The starting design was a 116-residue nanobody directed at a bacterial protein containing a phosphomevalonate dehydratase small subunit-like domain. It sat with its binding loops gathered around a largely hydrophobic helical face of the target. All structures and binding outcomes described here were computed, not measured.

Target sequence: MRGPDRTGTFHLAGSAQGPALVLSQALSFWGGIDVETGDIIDHSHPNLGGNIAGKILVMPSGRGSSSSSSVLAEAIRRGTAPAGIILERPDPILAVGAIVAEFLYEISMPLVVCEISGIVSGDRIAIDLGEDAQAMVSKI

Starting binder sequence: QLQLVESGGGLVQAGGSMRLSCAASGTISDYRMGWHRQAPGKQRELVAKILFDLTKYDDSVKGRFTISRDNTKNTVYLQMNSLKVEDTAVYYCAADALFKPGLKYWGQGTQVTVSS

Structure prediction before any mutation:
Amino acid sequence: MRGPDRTGTFHLAGSAQGPALVLSQALSFWGGIDVETGDIIDHSHPNLGGNIAGKILVMPSGRGSSSSSSVLAEAIRRGTAPAGIILERPDPILAVGAIVAEFLYEISMPLVVCEISGIVSGDRIAIDLGEDAQAMVSKI
Amino acid sequence: QLQLVESGGGLVQAGGSMRLSCAASGTISDYRMGWHRQAPGKQRELVAKILFDLTKYDDSVKGRFTISRDNTKNTVYLQMNSLKVEDTAVYYCAADALFKPGLKYWGQGTQVTVSS
């Protein structure tokens, strides 16, 4: 295995791998997903009917209200959340959701901020902890 | 850099109470805060932690110890009731940055000695 395709900053550290689900526009966890299934239910979203569970979710940023923190934490608890999230721009609301889930449920869903260009849906992506707590993102 | 200074330790009889304080040199609202302890000859262990209004405790102290924080004073507290000889240890305050994983600060510790 070669080195990582890119590096980034963890907003919650962890390891994950899975198929990428790349969204061209932000998805609000509040109102945009069904926490019991992981289904995308936002009728205005191009990925309506898709499912986030177990994916490496890739999108430019988060969207929505502070209620998305609790929705993400609940999805993590239920096992319907992404395996990891990659954002181009930081999102404190999603970061708080992941942090709370780690604190309450001891489940670490990695949240990474890095460049997202060149990742396409269906790519298998690994997120790994590198030296100095750097996020290492690889196509595998 | 965040500096943490513990105070309030000392000698106390078993069954007694004591309150530890941890004063931070800066804003603590963006940190997971916690208390750890290290008894002589033992590994350092988590006692209690707090994130926002959420708290978690080691089983050995549940119901006897209460962690709290005052963000306006940049201070974390550990109220220790029904103290046992087994609680004798150096108690350390810790701060773990929410948005910079791996960035963690420790205080110098305060001795708590529980006599029978």

Residues are numbered sequentially along each chain, not by an antibody scheme. In the binder's CDR2, Lys49, Leu51, Leu54 and Lys56 surrounded target Phe103, while Phe52 lay against target Val96. In CDR3, Leu98 and Phe99 met target Ile99, and Pro101 reached target Phe10 and Ala13. Salt bridges joined binder Arg32, in CDR1, to target Glu102, and binder Lys56 to target Glu106. Each round changed the best design so far, called the parent, and was judged against it.

## Round 1: L51I, K56W and F99I

Before these changes, Leu51 touched target Ile99 and Phe103, Lys56 engaged target Phe103 and Glu106, and Phe99 rested on target Ile99. Under the three changes, the predicted interface became far weaker, and the parent was kept. No reliable bound arrangement emerged, so contacts could not explain the result, although tryptophan could not have preserved the lysine's salt bridge.

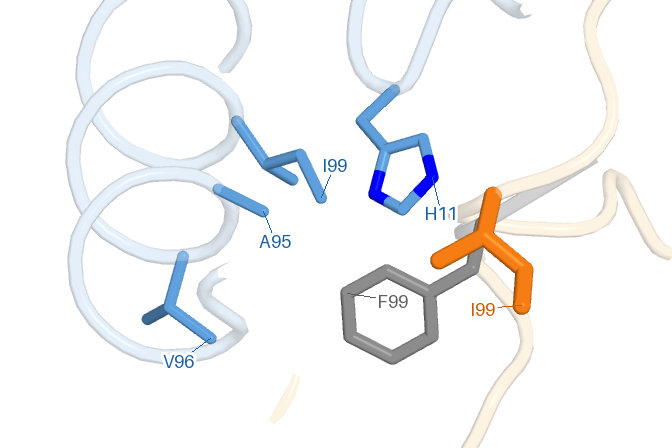
F99I is laid onto the parent's pose near target His11, Ala95, Val96 and Ile99, with the old side chain gray, the new one orange and target residues blue. Here and below, any dashes link polar atoms that lie close in one sampled model; the text counts only contacts that most of the models share.

## Round 2: F52W, F99Y and G102I

Phe52 lay against target Val96 and Phe99 against target Ile99, while Gly102 had no lasting contact. Introducing the changes raised predicted affinity, and this variant became the parent. Trp52 spanned target Val96 and Ile99, Tyr99 added target His11, and Ile102 grazed target Leu129. Binder Lys49 gained a hydrogen bond to the backbone of target Phe103, though some packing was lost elsewhere. The larger aromatics may have covered the surface better, but no single change could be credited.

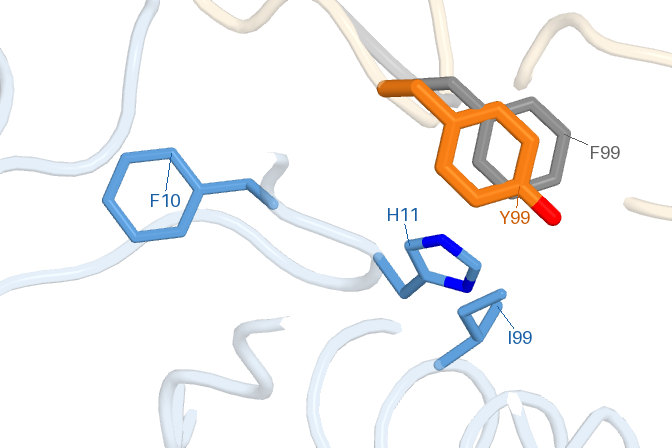
F99Y is shown near target Phe10, His11 and Ile99, with the old binder laid onto the new pose.

## Round 3: D96Y and K100N

Asp96 had no stable partner on the target, and Lys100 only brushed target Ala133. The pair was predicted to improve binding and was carried forward. Asn100 settled against target Ala13, whose backbone now hydrogen-bonded to that of binder Tyr99, and binder Pro101 shifted to target Glu102. Tyr96 made no steady contact, so the gain plausibly came from a better-seated CDR3.

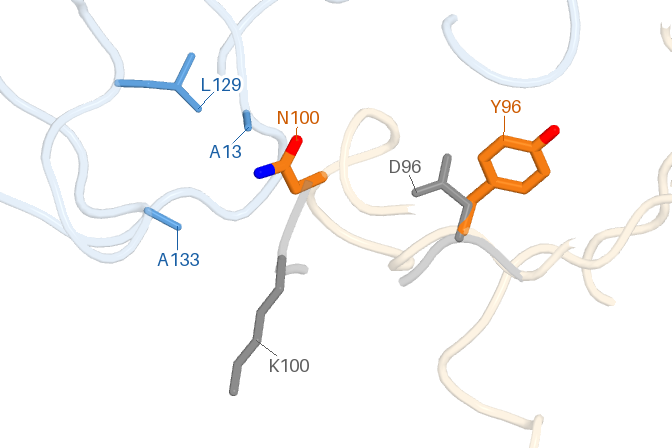
K100N and D96Y are shown with target Ala13, Leu129 and Ala133, the old binder laid onto the new pose.

## Round 4: L51I, K56D and P101L

Leu51 touched target Phe103, Lys56 bonded to target Glu106 and the Leu104 backbone, and Pro101 lay against target Glu102. The computed effect on binding was a large reduction, and the parent stood. Ile51 and Leu101 kept their partners, but Asp56 only touched target Phe103, and binder Lys49 also lost its salt bridge. A carboxylate probably suited the neighborhood of target Glu106 poorly.

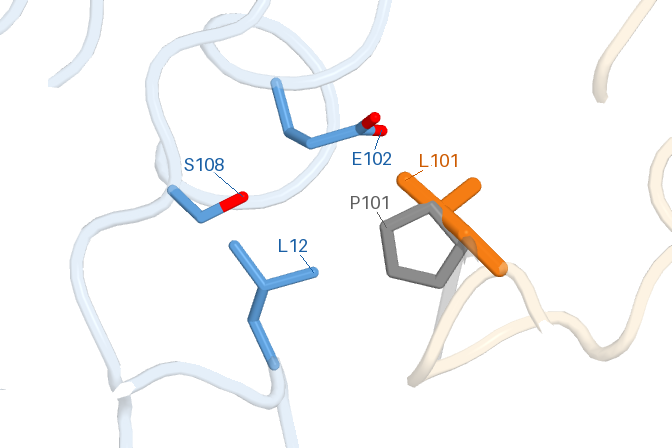
P101L is shown with target Leu12, Glu102 and Ser108.

## Round 5: W52F, Y99L and N100D

Trp52 covered target Val96, Tyr99 engaged target His11, Ile99 and the Ala13 backbone, and Asn100 touched that same alanine. Swapping in the changes left a weaker predicted binder, which was set aside. Phe52 and Leu99 made only glancing contacts, Asp100 made no steady one, and the backbone hydrogen bond disappeared. The smaller side chains at 52 and 99 may have filled their sites less well.

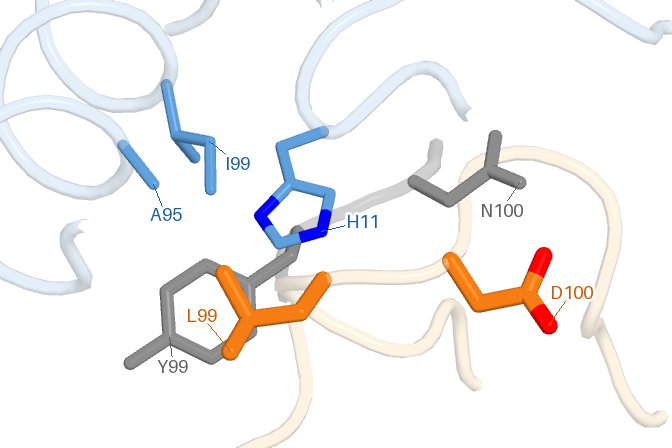
Y99L and N100D are shown with target His11, Ala95 and Ile99, the old binder laid onto the new pose.

## Round 6: K49M and K56Y

Both lysines formed salt bridges with target Glu106 and hydrogen bonds to the target backbone, Lys49 at Phe103 and Lys56 at Leu104. Under these changes, the modelled interface became far weaker, so the lysines stayed. The variant could not be placed with confidence, but losing both charged amino groups plausibly removed a polar anchor at the end of the helix.

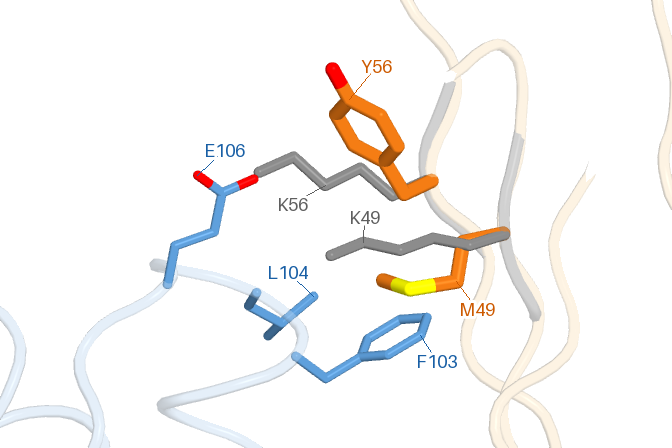
K49M and K56Y are laid onto the parent's pose beside target Phe103, Leu104 and Glu106.

## Round 7: W52F, L98I and Y99F

Trp52 met target Val96, Leu98 met target Ile99, and Tyr99 engaged target His11, Ala13 and Ile99. Introducing these conservative changes sharply lowered predicted affinity, and the parent was retained. Ile98 preserved the leucine's contact, but Phe52 only skimmed the helix, and Phe99 kept target His11 alone, without the backbone hydrogen bond. The aromatic changes therefore seemed the likelier cause.

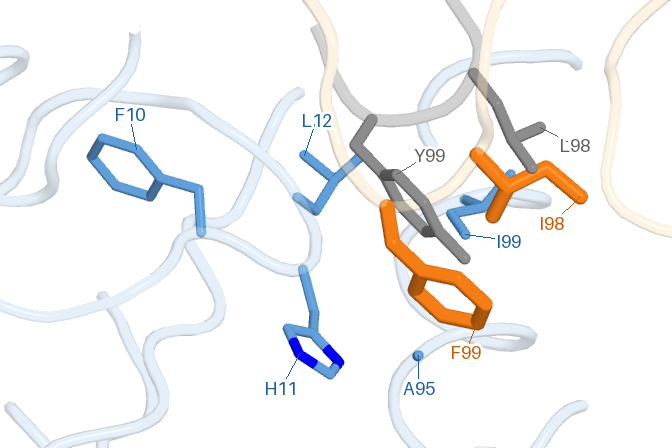
Y99F and L98I are shown with target Phe10, His11, Leu12, Ala95 and Ile99.

## Round 8: L98W and P101V

Leu98 rested on target Ile99 and Pro101 on target Glu102. The changes were predicted to impair binding severely and were dropped. Both new residues kept those partners, and only the contact of binder Asn100 with target Ala13 was lost, which hardly explained so large a fall. Added bulk or the loss of proline's rigidity may have disturbed the loop.

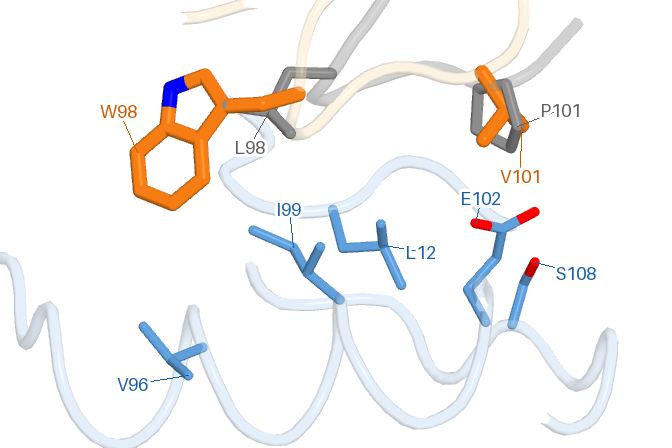
L98W and P101V are shown with target Leu12, Val96, Ile99, Glu102 and Ser108.

## Round 9: R32V and L98I

Arg32 formed a salt bridge with target Glu102, and Leu98 touched target Ile99. The predicted effect on binding was an improvement, making this variant the parent. Val32 joined the cluster around target Phe103, and Ile98 held target Ile99, though binder Tyr99 let go of it. Binder Tyr96 now lay against target Glu102 and hydrogen-bonded to it. Removing the long arginine may have given the tyrosine room, although the two changes were not separated.

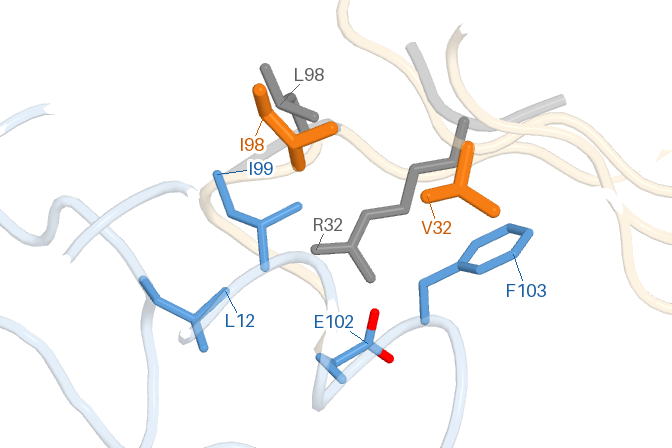
R32V and L98I are shown with target Leu12, Ile99, Glu102 and Phe103.

## Round 10: N100S and P101V

Asn100 sat against target Ala13, and Pro101 against target Leu12 and Glu102. Swapping in serine and valine left a much weaker binder in the prediction, and neither was kept. Both made only faint contacts, while binder Tyr99 lost its backbone hydrogen bond and Lys49 its salt bridge. The asparagine and proline probably helped hold CDR3 in a shape that fitted the target.

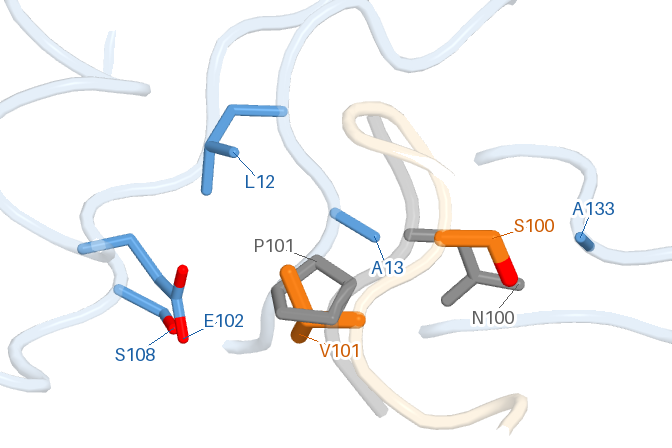
P101V and N100S are shown with target Leu12, Ala13, Glu102, Ser108 and Ala133.

## Round 11: V32D and Y99A

Val32 touched target Phe103, while Tyr99 engaged target His11 and the Ala13 backbone. Under these changes, the computed interface became far weaker, and the parent remained. Ala99 kept the backbone bond but lost the histidine contact. Asp32 brought a negative charge close to target Glu102, from which binder Tyr96 disengaged. Charge repulsion and the missing ring could both have contributed.

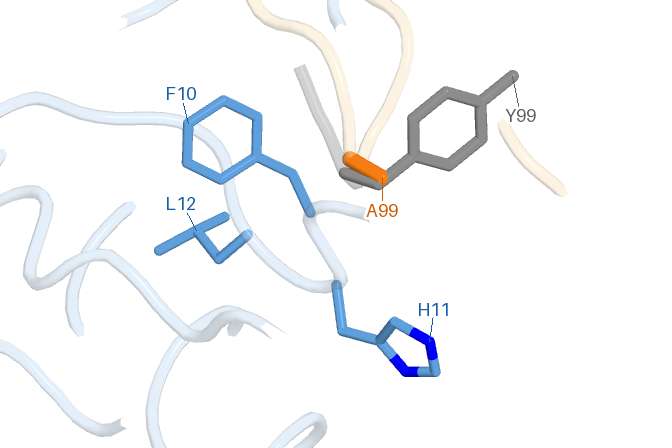
Y99A is shown with target Phe10, His11 and Leu12.

## Round 12: Y96A and Y99N

Tyr96 hydrogen-bonded to target Glu102, and Tyr99 held target His11 and Ala13. Introducing the changes lowered predicted affinity, so both tyrosines stayed. Ala96 had no steady contact, Asn99 only brushed the target from Phe10 to Ala13, and binder Pro101 lost its packing. The two rings apparently supplied surface that short side chains could not replace.

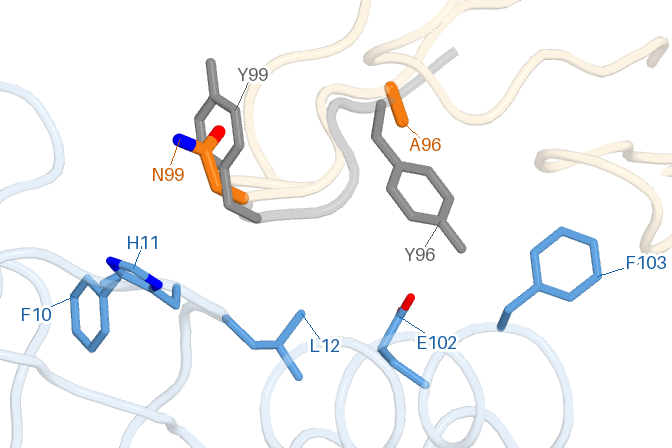
Y99N and Y96A are shown with target Phe10, His11, Leu12, Glu102 and Phe103.

## Round 13: K56V and I102G

Lys56 touched target Phe103 and hydrogen-bonded to the Leu104 backbone, while Ile102 grazed target Ala13, Gly14 and Leu129. The pair was predicted to impair binding greatly and was discarded. Val56 kept only the phenylalanine contact, Gly102 had no lasting partner, and binder Tyr96 and Tyr99 lost their hydrogen bonds. Valine's lack of a side-chain donor and glycine's flexibility may together have loosened the fit.

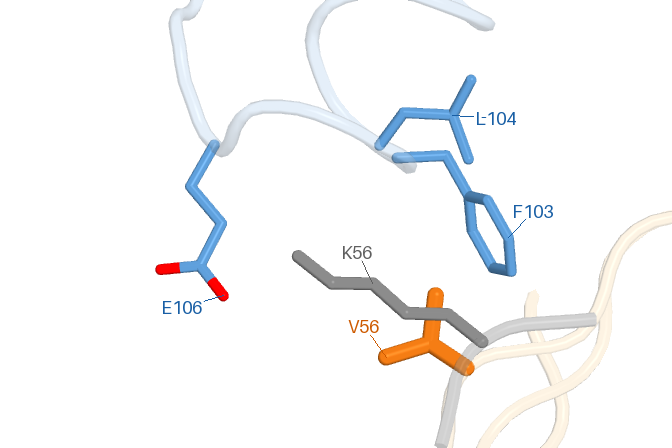
K56V is shown with target Phe103, Leu104 and Glu106.

## Round 14: Y96D, I98L and N100K

These changes restored starting residues where Tyr96, Ile98 and Asn100 met target Glu102, Ile99 and Ala13, respectively. The modelled effect on binding was a large reduction, and the parent held. Leu98 kept its partner, but Asp96 had no steady contact and Lys100 scarcely reached target Ala13. With binder Arg32 gone, an aspartate near target Glu102 may have been especially unfavorable.

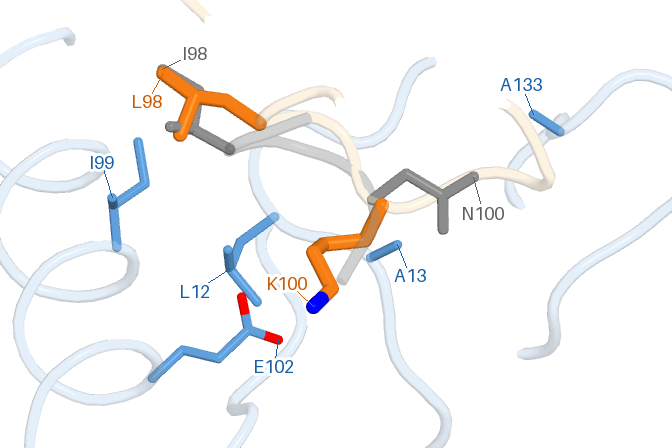
N100K and I98L are shown with target Leu12, Ala13, Ile99, Glu102 and Ala133.

## Round 15: K49L and P101K

Lys49 engaged target Phe103, including its backbone, and paired with target Glu106, while Pro101 touched target Leu12 and Glu102. Swapping in the changes left a far weaker predicted binder, which was not adopted. Lys101 formed a salt bridge with target Glu102 and hydrogen bonds to target Ala13 and Ser108. However, Leu49 kept only the packing, and binder Lys56 and Tyr96 lost their hydrogen bonds to target Leu104 and Glu102. The new polar contacts apparently did not compensate for those displaced.

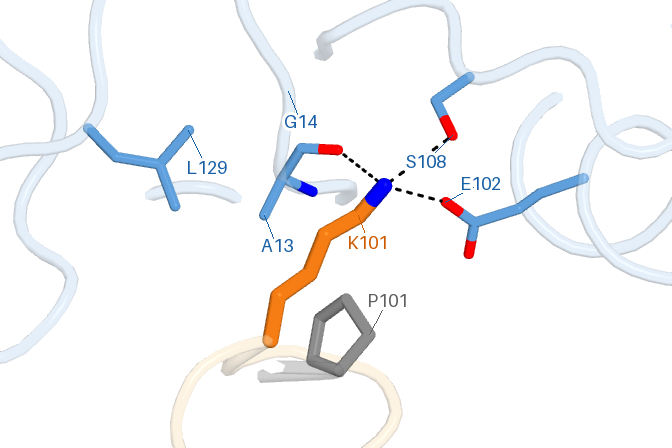
P101K is shown with target Ala13, Gly14, Glu102, Ser108 and Leu129, the old binder laid onto the new pose.

## The resulting design

The best design came from round 9 and carried R32V, F52W, D96Y, L98I, F99Y, K100N and G102I. It was predicted to bind far better than the start, with a confidently modelled interface.

Final binder sequence: QLQLVESGGGLVQAGGSMRLSCAASGTISDYVMGWHRQAPGKQRELVAKILWDLTKYDDSVKGRFTISRDNTKNTVYLQMNSLKVEDTAVYYCAAYAIYNPILKYWGQGTQVTVSS

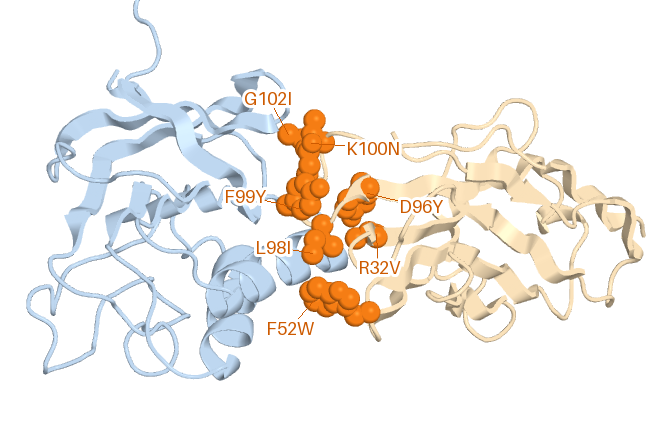
The final complex is shown with the target pale blue, the binder pale orange and side chains that differ from the start as orange spheres.

The predictions favored hydrophobic cover for the target helix, with binder Val32, Leu51 and Leu54 around target Phe103, Trp52 on target Val96, and Ile98 on target Ile99. They also favored lysines at binder positions 49 and 56, able to hydrogen-bond to the backbone at the helix end and complement target Glu106. In CDR3, they preferred Tyr96 against target Glu102, Tyr99 against target His11 with a backbone bond to target Ala13, and Asn100 and Pro101, which probably seated the loop.

Designs fared worse in the predictions when they replaced either lysine or the proline, reduced the aromatics at 52, 96 or 99, or put acidic side chains near target Glu102 or Glu106. Because changes always came in groups, these preferences were inferred from combinations. Together they pointed to a binder that covered the helix with nonpolar side chains, anchored its end with lysines and held a tyrosine-bearing loop against the neighboring strand.